# Fitting a nanobody to a YhcH/YjgK/YiaL family protein

This site mixes leucines and aromatic rings with acidic, basic and amide side chains. A binder must cover the greasy surfaces while giving nearby polar groups partners to replace the water it displaces. The target is a YhcH/YjgK/YiaL family protein from the Tenebrionibacter/Tenebrionicola group, and the binder is a nanobody. All structures and binding outcomes here are computed, and none comes from an assay.

Target sequence: MIVGNILAPLHWLPVTVRQAIERFKVNKIRERPGGRYAIDGDRLFVLISDDMTEPREARLAEYHMHYLEIHIVLDGREGIAFSCHPAGHAGNNWLVENDVVFIAEGQQEKILILEPDDFAIFWPGEVYKPLCAVDEPARLRKAIIKMWVK

Starting nanobody: QVQLVESGGGLVQPGGSLRLSCAASGSISYYSIMGWYRQAPGKQRELVAHITRYFDAKYADSVKGRFTISRDNAKNTVYLQMNSLKPEDTAVYYCNEPNIIKKGGVVVLDREGASWGQGTQVTVSS

In silico complex, binder last:
Amino acid sequence: MIVGNILAPLHWLPVTVRQAIERFKVNKIRERPGGRYAIDGDRLFVLISDDMTEPREARLAEYHMHYLEIHIVLDGREGIAFSCHPAGHAGNNWLVENDVVFIAEGQQEKILILEPDDFAIFWPGEVYKPLCAVDEPARLRKAIIKMWVK
Amino acid sequence: QVQLVESGGGLVQPGGSLRLSCAASGSISYYSIMGWYRQAPGKQRELVAHITRYFDAKYADSVKGRFTISRDNAKNTVYLQMNSLKPEDTAVYYCNEPNIIKKGGVVVLDREGASWGQGTQVTVSS
């Protein structure tokens, strides 16, 4: 897990992650309507969404098996609960083909508060709970850069 | 309870195209996964495609490259663009919305509360 801001110097990020953020900026994807925008087919793409945050207790935690995700707040504020503990093996295959596993909560969750241009990066196997309300439920606009990782 | 209304079915020649729509009304769960299923005569209902709220789409192997699922979250509507249609695509197409819920600290798929549409007939014949 890495937290930062897309307007700050990013030379310390892994090269592929920094390049993904740079391509997101150069292609001006942040200004587009909600949808899926390919940068490199299914290997690298961006989701733009307008969402409503919810109380933390109403949210599900998740992890992915193949995609790294870069969560970028574009407008509003997002709470993301996260766990420093590894995900266990899931026996539920219903959503495995969508590269997502939902769980009720991570072990000993901690909370990030992201403001516009802040990002959080989650590697496969890392447990986090996005779209948590900071104070009250509110509108949020965000980008998610998805990058396939072996 | 969610209500689902399918439309856009019809008769088409092999190689033709159709676009199905599924309009959802009522209270939609954030974790709702909307999808298309089909049932040919004498066969079991099979998954065609499904799409998450984040536009993650998955397809049955038999339709990959020919069909495209999409959704408009503002309108609570899901679409299936069907191109290069073949006679084996003939079926009743159903929209479905299974839900994922917390139950006693565990995450479960609520299939008993899942909504189904009435279906729309697609017929591909010369």

Numbering runs sequentially along each chain, without an antibody scheme. Each variant is built on the current lead, initially the starting nanobody, and its mutations are kept only if it replaces that lead.

## 1. R53->Y/D56->S/K58->N

In the binder's CDR2, R53 forms a salt bridge with target D51, D56 grazes target N98, and K58 contacts target E97 and N98. The predicted consequence of mutating them is a large enhancement of binding, so this variant becomes the current lead.

Y53 hydrogen-bonds to target D51, S56 to N98, and N58 to E97 and N98. Short, neutral side chains probably suit this polar patch, and removing D56 may relieve repulsion from target E97. No mutation can be credited individually.

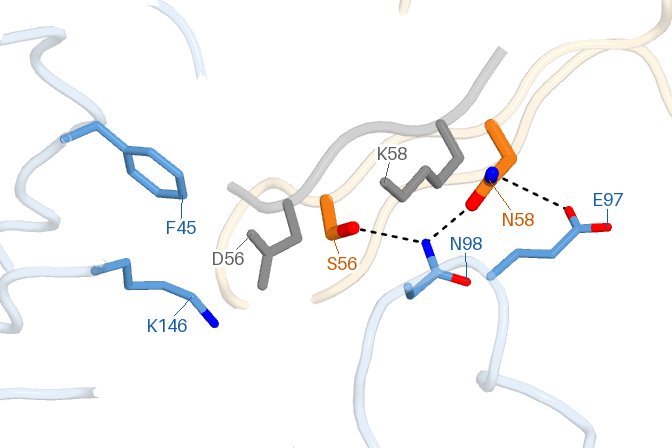
K58->N and D56->S near target E97 and N98, with old side chains gray, new ones orange and target residues blue. Each close-up shows one of several predicted models, with close polar atoms joined by dashes; a bond that most other predictions lack is treated as absent in the text.

## 2. Y54->T/A57->I/I101->V

Binder Y54 rests against target L47 and I144, A57 brushes target N98, and I101 has no stable partner. Given these mutations, predicted binding drops.

T54 keeps target L47 and hydrogen-bonds to K146 but loses I144, while I57 and V101 make no lasting contact. The new polar bonding apparently cannot repay the loss of a ring.

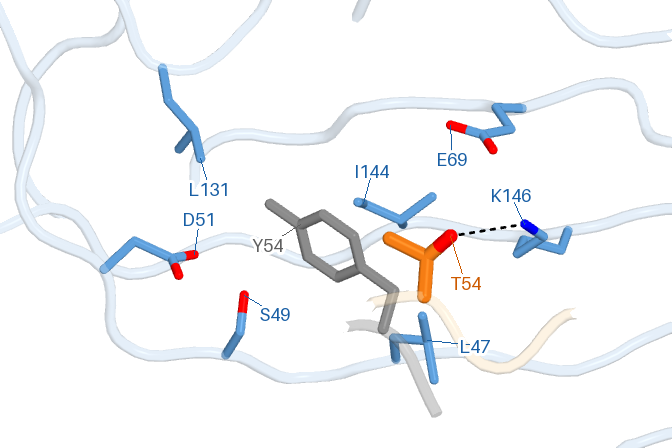
Y54->T beside target L47, I144 and K146.

## 3. Y31->V/K102->R

Binder Y31, in CDR1, lies against target R59, L60 and F102, hydrogen-bonding to R59 and the L60 backbone. Binder K102, in CDR3, contacts target L60, A104 and the E57 backbone. The variant is predicted to be a much weaker binder.

V31 retains only target F102, and R102 only target A104. The pose shifts and binder Y30 takes over Y31's partners, suggesting that valine leaves a gap.

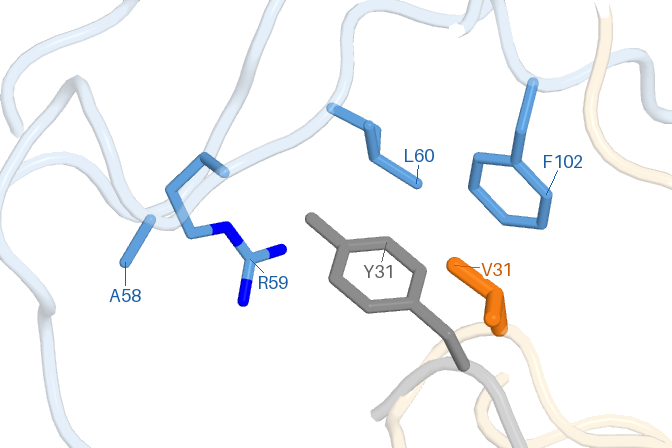
Y31->V beside target R59, L60 and F102.

## 4. Y54->T/F55->W

The neighboring binder rings Y54 and F55 both touch target L47, and Y54 also reaches I144. What follows from these mutations is severe impairment of modelled binding.

W55 adds target R36, but T54 hardly meets the target, and in the shifted pose binder H50 and S56 lose hydrogen bonds to target N98. Y54->T, shared with variant 2, is the likelier cause.

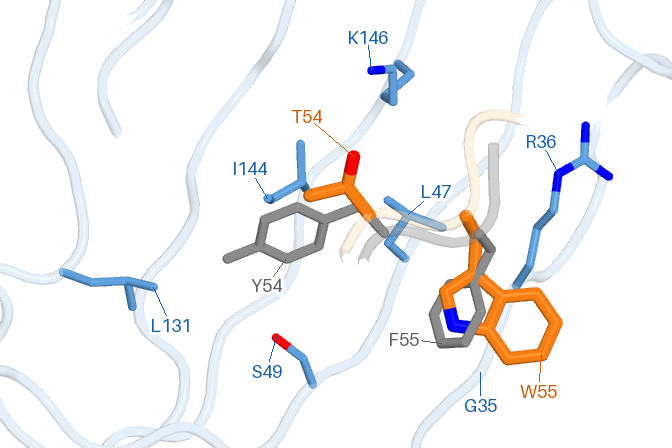
F55->W and Y54->T near target R36, L47 and I144.

## 5. F55->N/K102->A/V107->L

Binder F55 covers target L47, and binder K102 reaches target E57, L60 and A104. Binder V107, in CDR3, nestles against target W94, F102, I103 and A104. Predicted binding falls sharply.

No reliable pose emerges, so the new contacts are unknown. Asparagine and alanine remove nonpolar surface, while leucine may crowd the space valine fills.

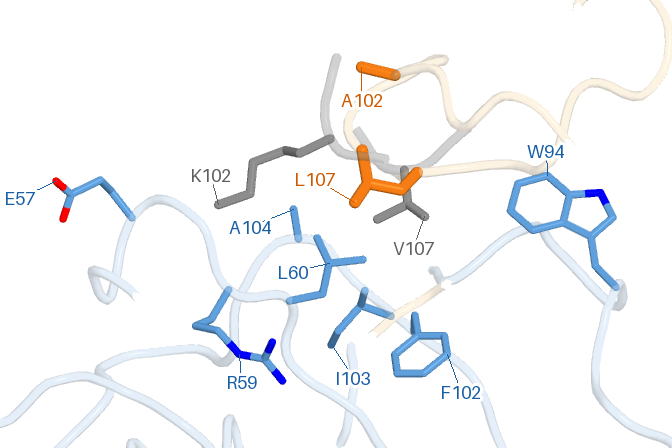
V107->L and K102->A, laid onto the earlier design's pose, near target L60, W94, F102 and A104.

## 6. Y31->F/V107->N

Binder Y31 hydrogen-bonds to target R59 and L60, and V107 sits against target W94 and F102. This variant is expected to bind far more weakly.

Its placement is uncertain. Phenylalanine keeps the ring but lacks the hydroxyl, and asparagine brings an amide to a greasy surface. Either could be costly.

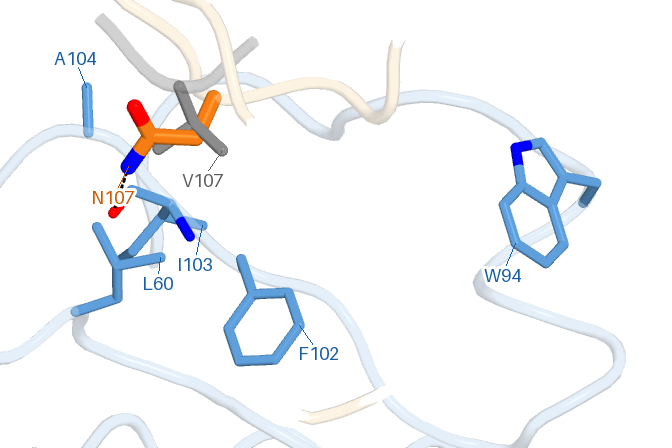
V107->N beside target W94, F102 and I103.

## 7. Y31->L/G105->R

Binder Y31 spans target R59, L60 and F102, whereas G105 only skims target A104. The computed effect is a major impairment of binding.

The model finds no convincing arrangement. Leucine cannot supply tyrosine's side-chain hydrogen bonding, and replacing glycine may restrict the bend of CDR3.

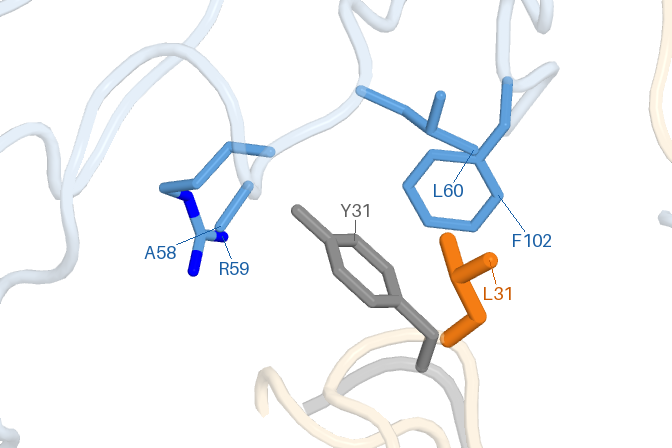
Y31->L beside target R59, L60 and F102.

## 8. Y53->K/S56->T/I100->D

Binder Y53 and S56 hydrogen-bond to target D51 and N98, respectively, while I100 lies against target W94, L95 and F102. Modelled binding drops steeply.

The complex is too uncertain to read. Aspartate is a plausible culprit, since burying a charge among nonpolar side chains strips its water without supplying a partner.

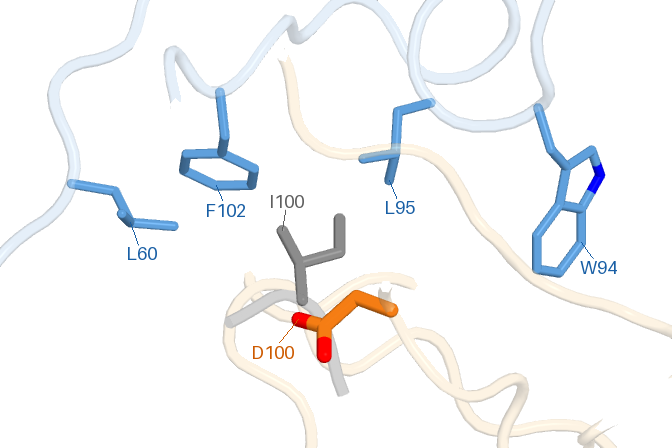
I100->D beside target W94, L95 and F102.

## 9. Y30->F/K102->I

Binder Y30, in CDR1, touches target D51, E54 and L131 and hydrogen-bonds to the M52 backbone. Binder K102 hydrogen-bonds to target E57's backbone. The variant is a far weaker binder in the prediction.

It has no dependable pose. Both mutations remove a side-chain hydrogen-bond donor, which may matter beside these polar groups.

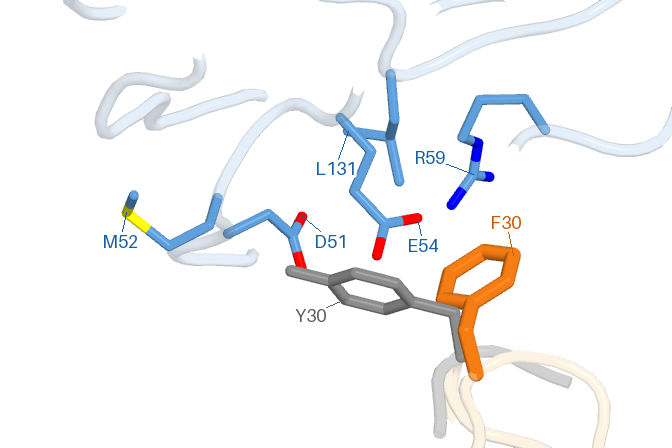
Y30->F beside target D51, M52, E54 and L131.

## 10. Y53->L/N58->T/V107->I

Binder Y53 bonds to target D51, N58 bonds to target E97 and N98, and V107 meets the patch around target F102. A large loss of binding is predicted to follow.

No pose is trustworthy. Leucine offers an aspartate no hydrogen bond, and threonine has less reach than asparagine. The effect of isoleucine's extra carbon cannot be separated from these.

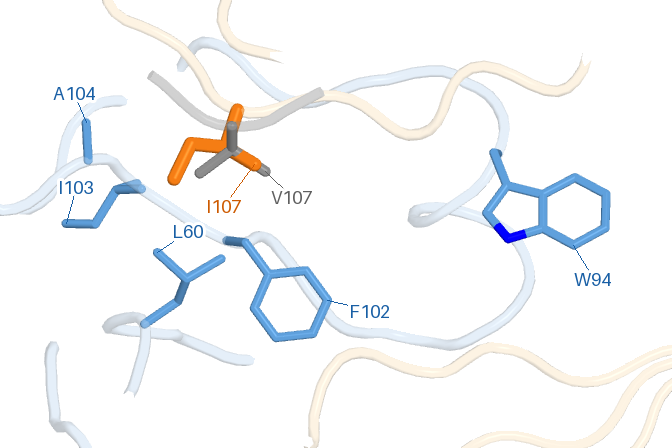
V107->I beside target W94, F102 and I103.

## 11. I33->L/Y54->Q/V108->G

Binder I33 touches target L95, Y54 covers target L47 and I144, and V108 grazes target W94. Expected binding declines.

L33 adds target W94, and G108 remains peripheral. Q54 keeps target L47 and hydrogen-bonds to K146 but loses I144. This repeats the trade in variant 2, again suggesting that the ring is worth more.

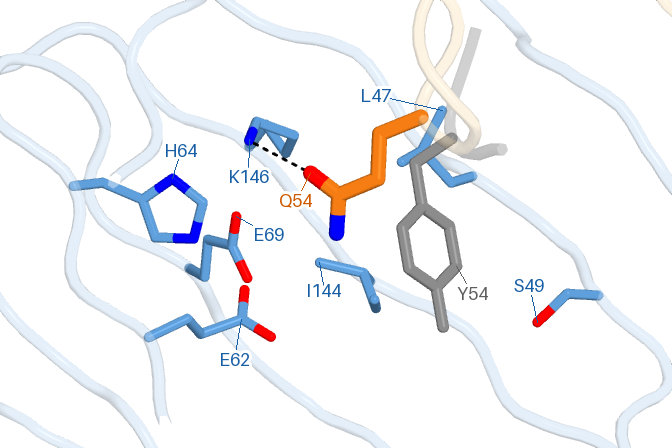
Y54->Q beside target L47, I144 and K146.

## 12. I33->V/V107->T/V108->K

Binder I33 contacts target L95, V107 contacts target W94 and F102, and V108 sits at W94's edge. The variant is computed to be a much poorer binder.

Its position on the target is unresolved. Threonine matches valine's shape but swaps a methyl for a hydroxyl, so added polarity may be responsible, here or from the lysine.

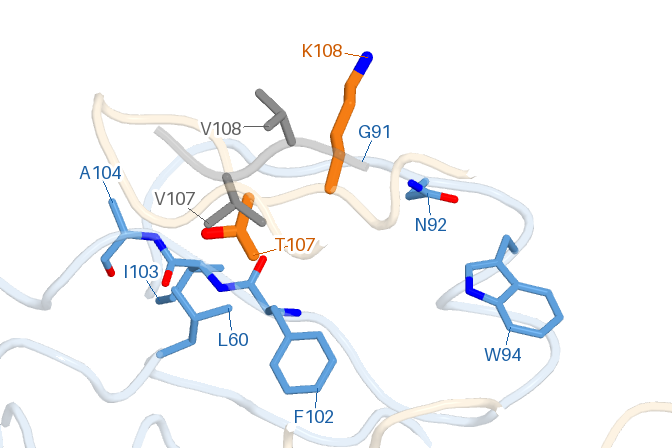
V107->T and V108->K near target N92, W94 and F102.

## 13. Y30->T/Y53->P/K102->R

Binder Y30 and Y53 both meet target D51, while K102 lies by target L60 and A104. The predicted result is heavily impaired binding.

No credible complex forms in the model. Two rings disappear from around target D51, and proline may also distort CDR2.

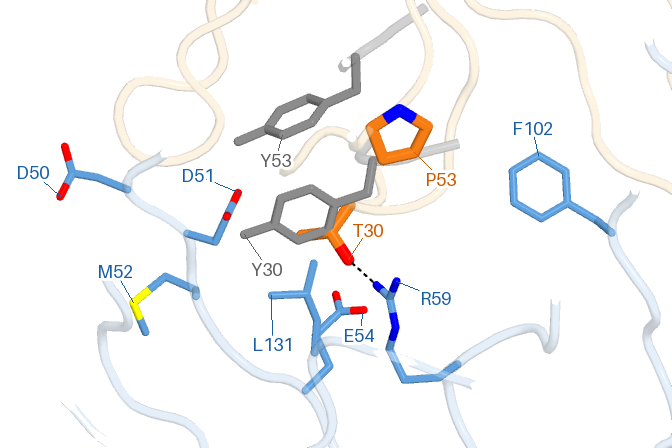
Y30->T and Y53->P near target D51, M52 and L131.

## 14. Y31->F/Y53->S/Y54->W

These binder tyrosines face target R59 and L60 (Y31), D51 (Y53), and L47 and I144 (Y54). Computed binding falls greatly.

Without a firm pose, the cause remains open. F31 lacks the hydroxyl, S53 may be too short to reach target D51, and W54 may be too bulky.

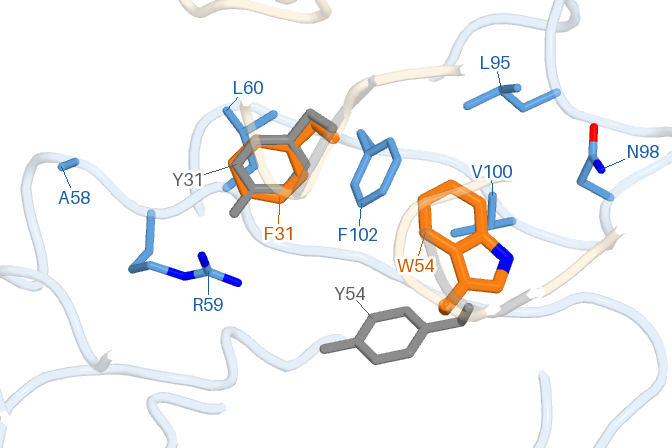
Y54->W and Y31->F, with target R59, L60, L95 and F102.

## 15. F55->W/A57->I

Binder F55 rests on target L47, and A57 makes marginal contact with target N98. This variant is predicted to be a stronger binder and becomes the current lead.

W55 spreads over target G35, R36 and L47, while I57 has no persistent partner. As the pose shifts, binder Y30 trades target M52 and E54 for E62 and F102, and Y31 loses its hydrogen bond to target R59. The larger ring probably helps, although it is not tested alone. Unlike in variant 4, Y54 remains beside it.

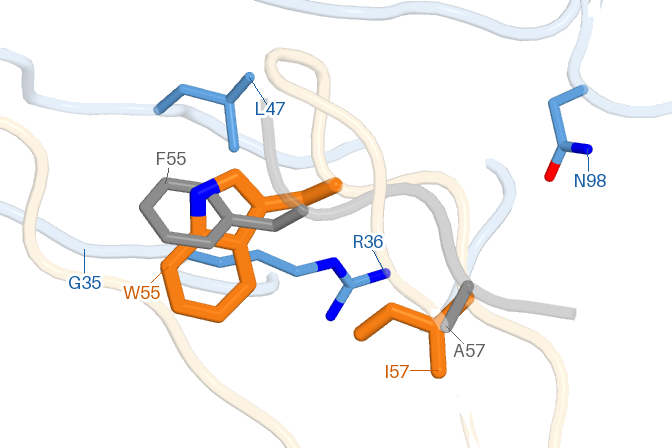
F55->W and A57->I near target G35, R36, L47 and N98.

## 16. Y53->I/K102->I

In the current lead, binder Y53 touches and hydrogen-bonds to target D51, while K102 contacts only target A104. What follows for predicted binding is a large impairment.

The model cannot place the variant with confidence. Isoleucine cannot hydrogen-bond to target D51 through its side chain, though K102->I, shared with variant 9, could also be responsible.

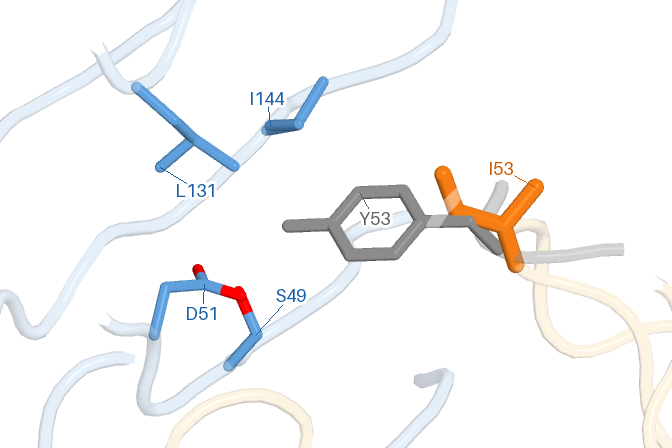
Y53->I beside target S49, D51 and L131.

## What the predictions favor

The best design is variant 15, carrying R53->Y/F55->W/D56->S/A57->I/K58->N. It has a confidently modelled interface and is predicted to bind far better than the starting nanobody.

Final sequence: QVQLVESGGGLVQPGGSLRLSCAASGSISYYSIMGWYRQAPGKQRELVAHITYYWSINYADSVKGRFTISRDNAKNTVYLQMNSLKPEDTAVYYCNEPNIIKKGGVVVLDREGASWGQGTQVTVSS

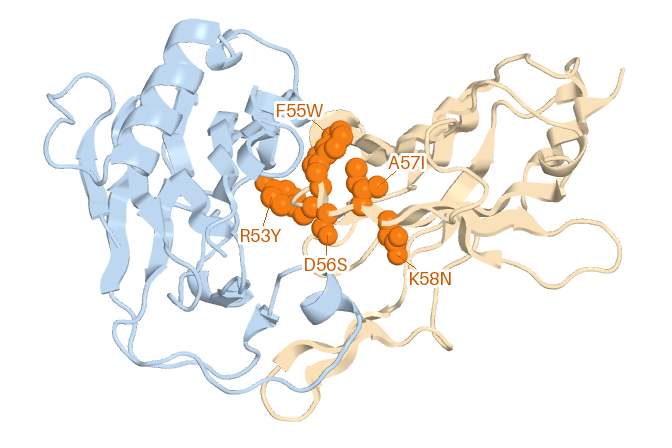
The whole final complex, with the target pale blue, the binder pale orange and side chains that differ from the start as orange spheres.

Because mutations always come in groups, preferences at single positions are inferences. The predictions favor large rings over target L47: tyrosine at binder position 54, reaching target I144 and hydrogen-bonding to E62, with tryptophan at 55 extending toward target G35 and R36. They favor tyrosines at binder positions 30, 31 and 53, combining broad contact with hydrogen bonds to target E62, the L60 backbone and D51, respectively.

Near target E97 and N98, small neutral polar residues such as binder S56 and N58 are preferred. Target W94, L95 and F102 call for nonpolar cover, supplied by binder I33, V107 and L109. Binder I100 and K102 are also best retained.

The changes to avoid are shrinking the tyrosines or removing their hydroxyls, resizing V107, and placing charged or polar groups against the nonpolar patch around target F102.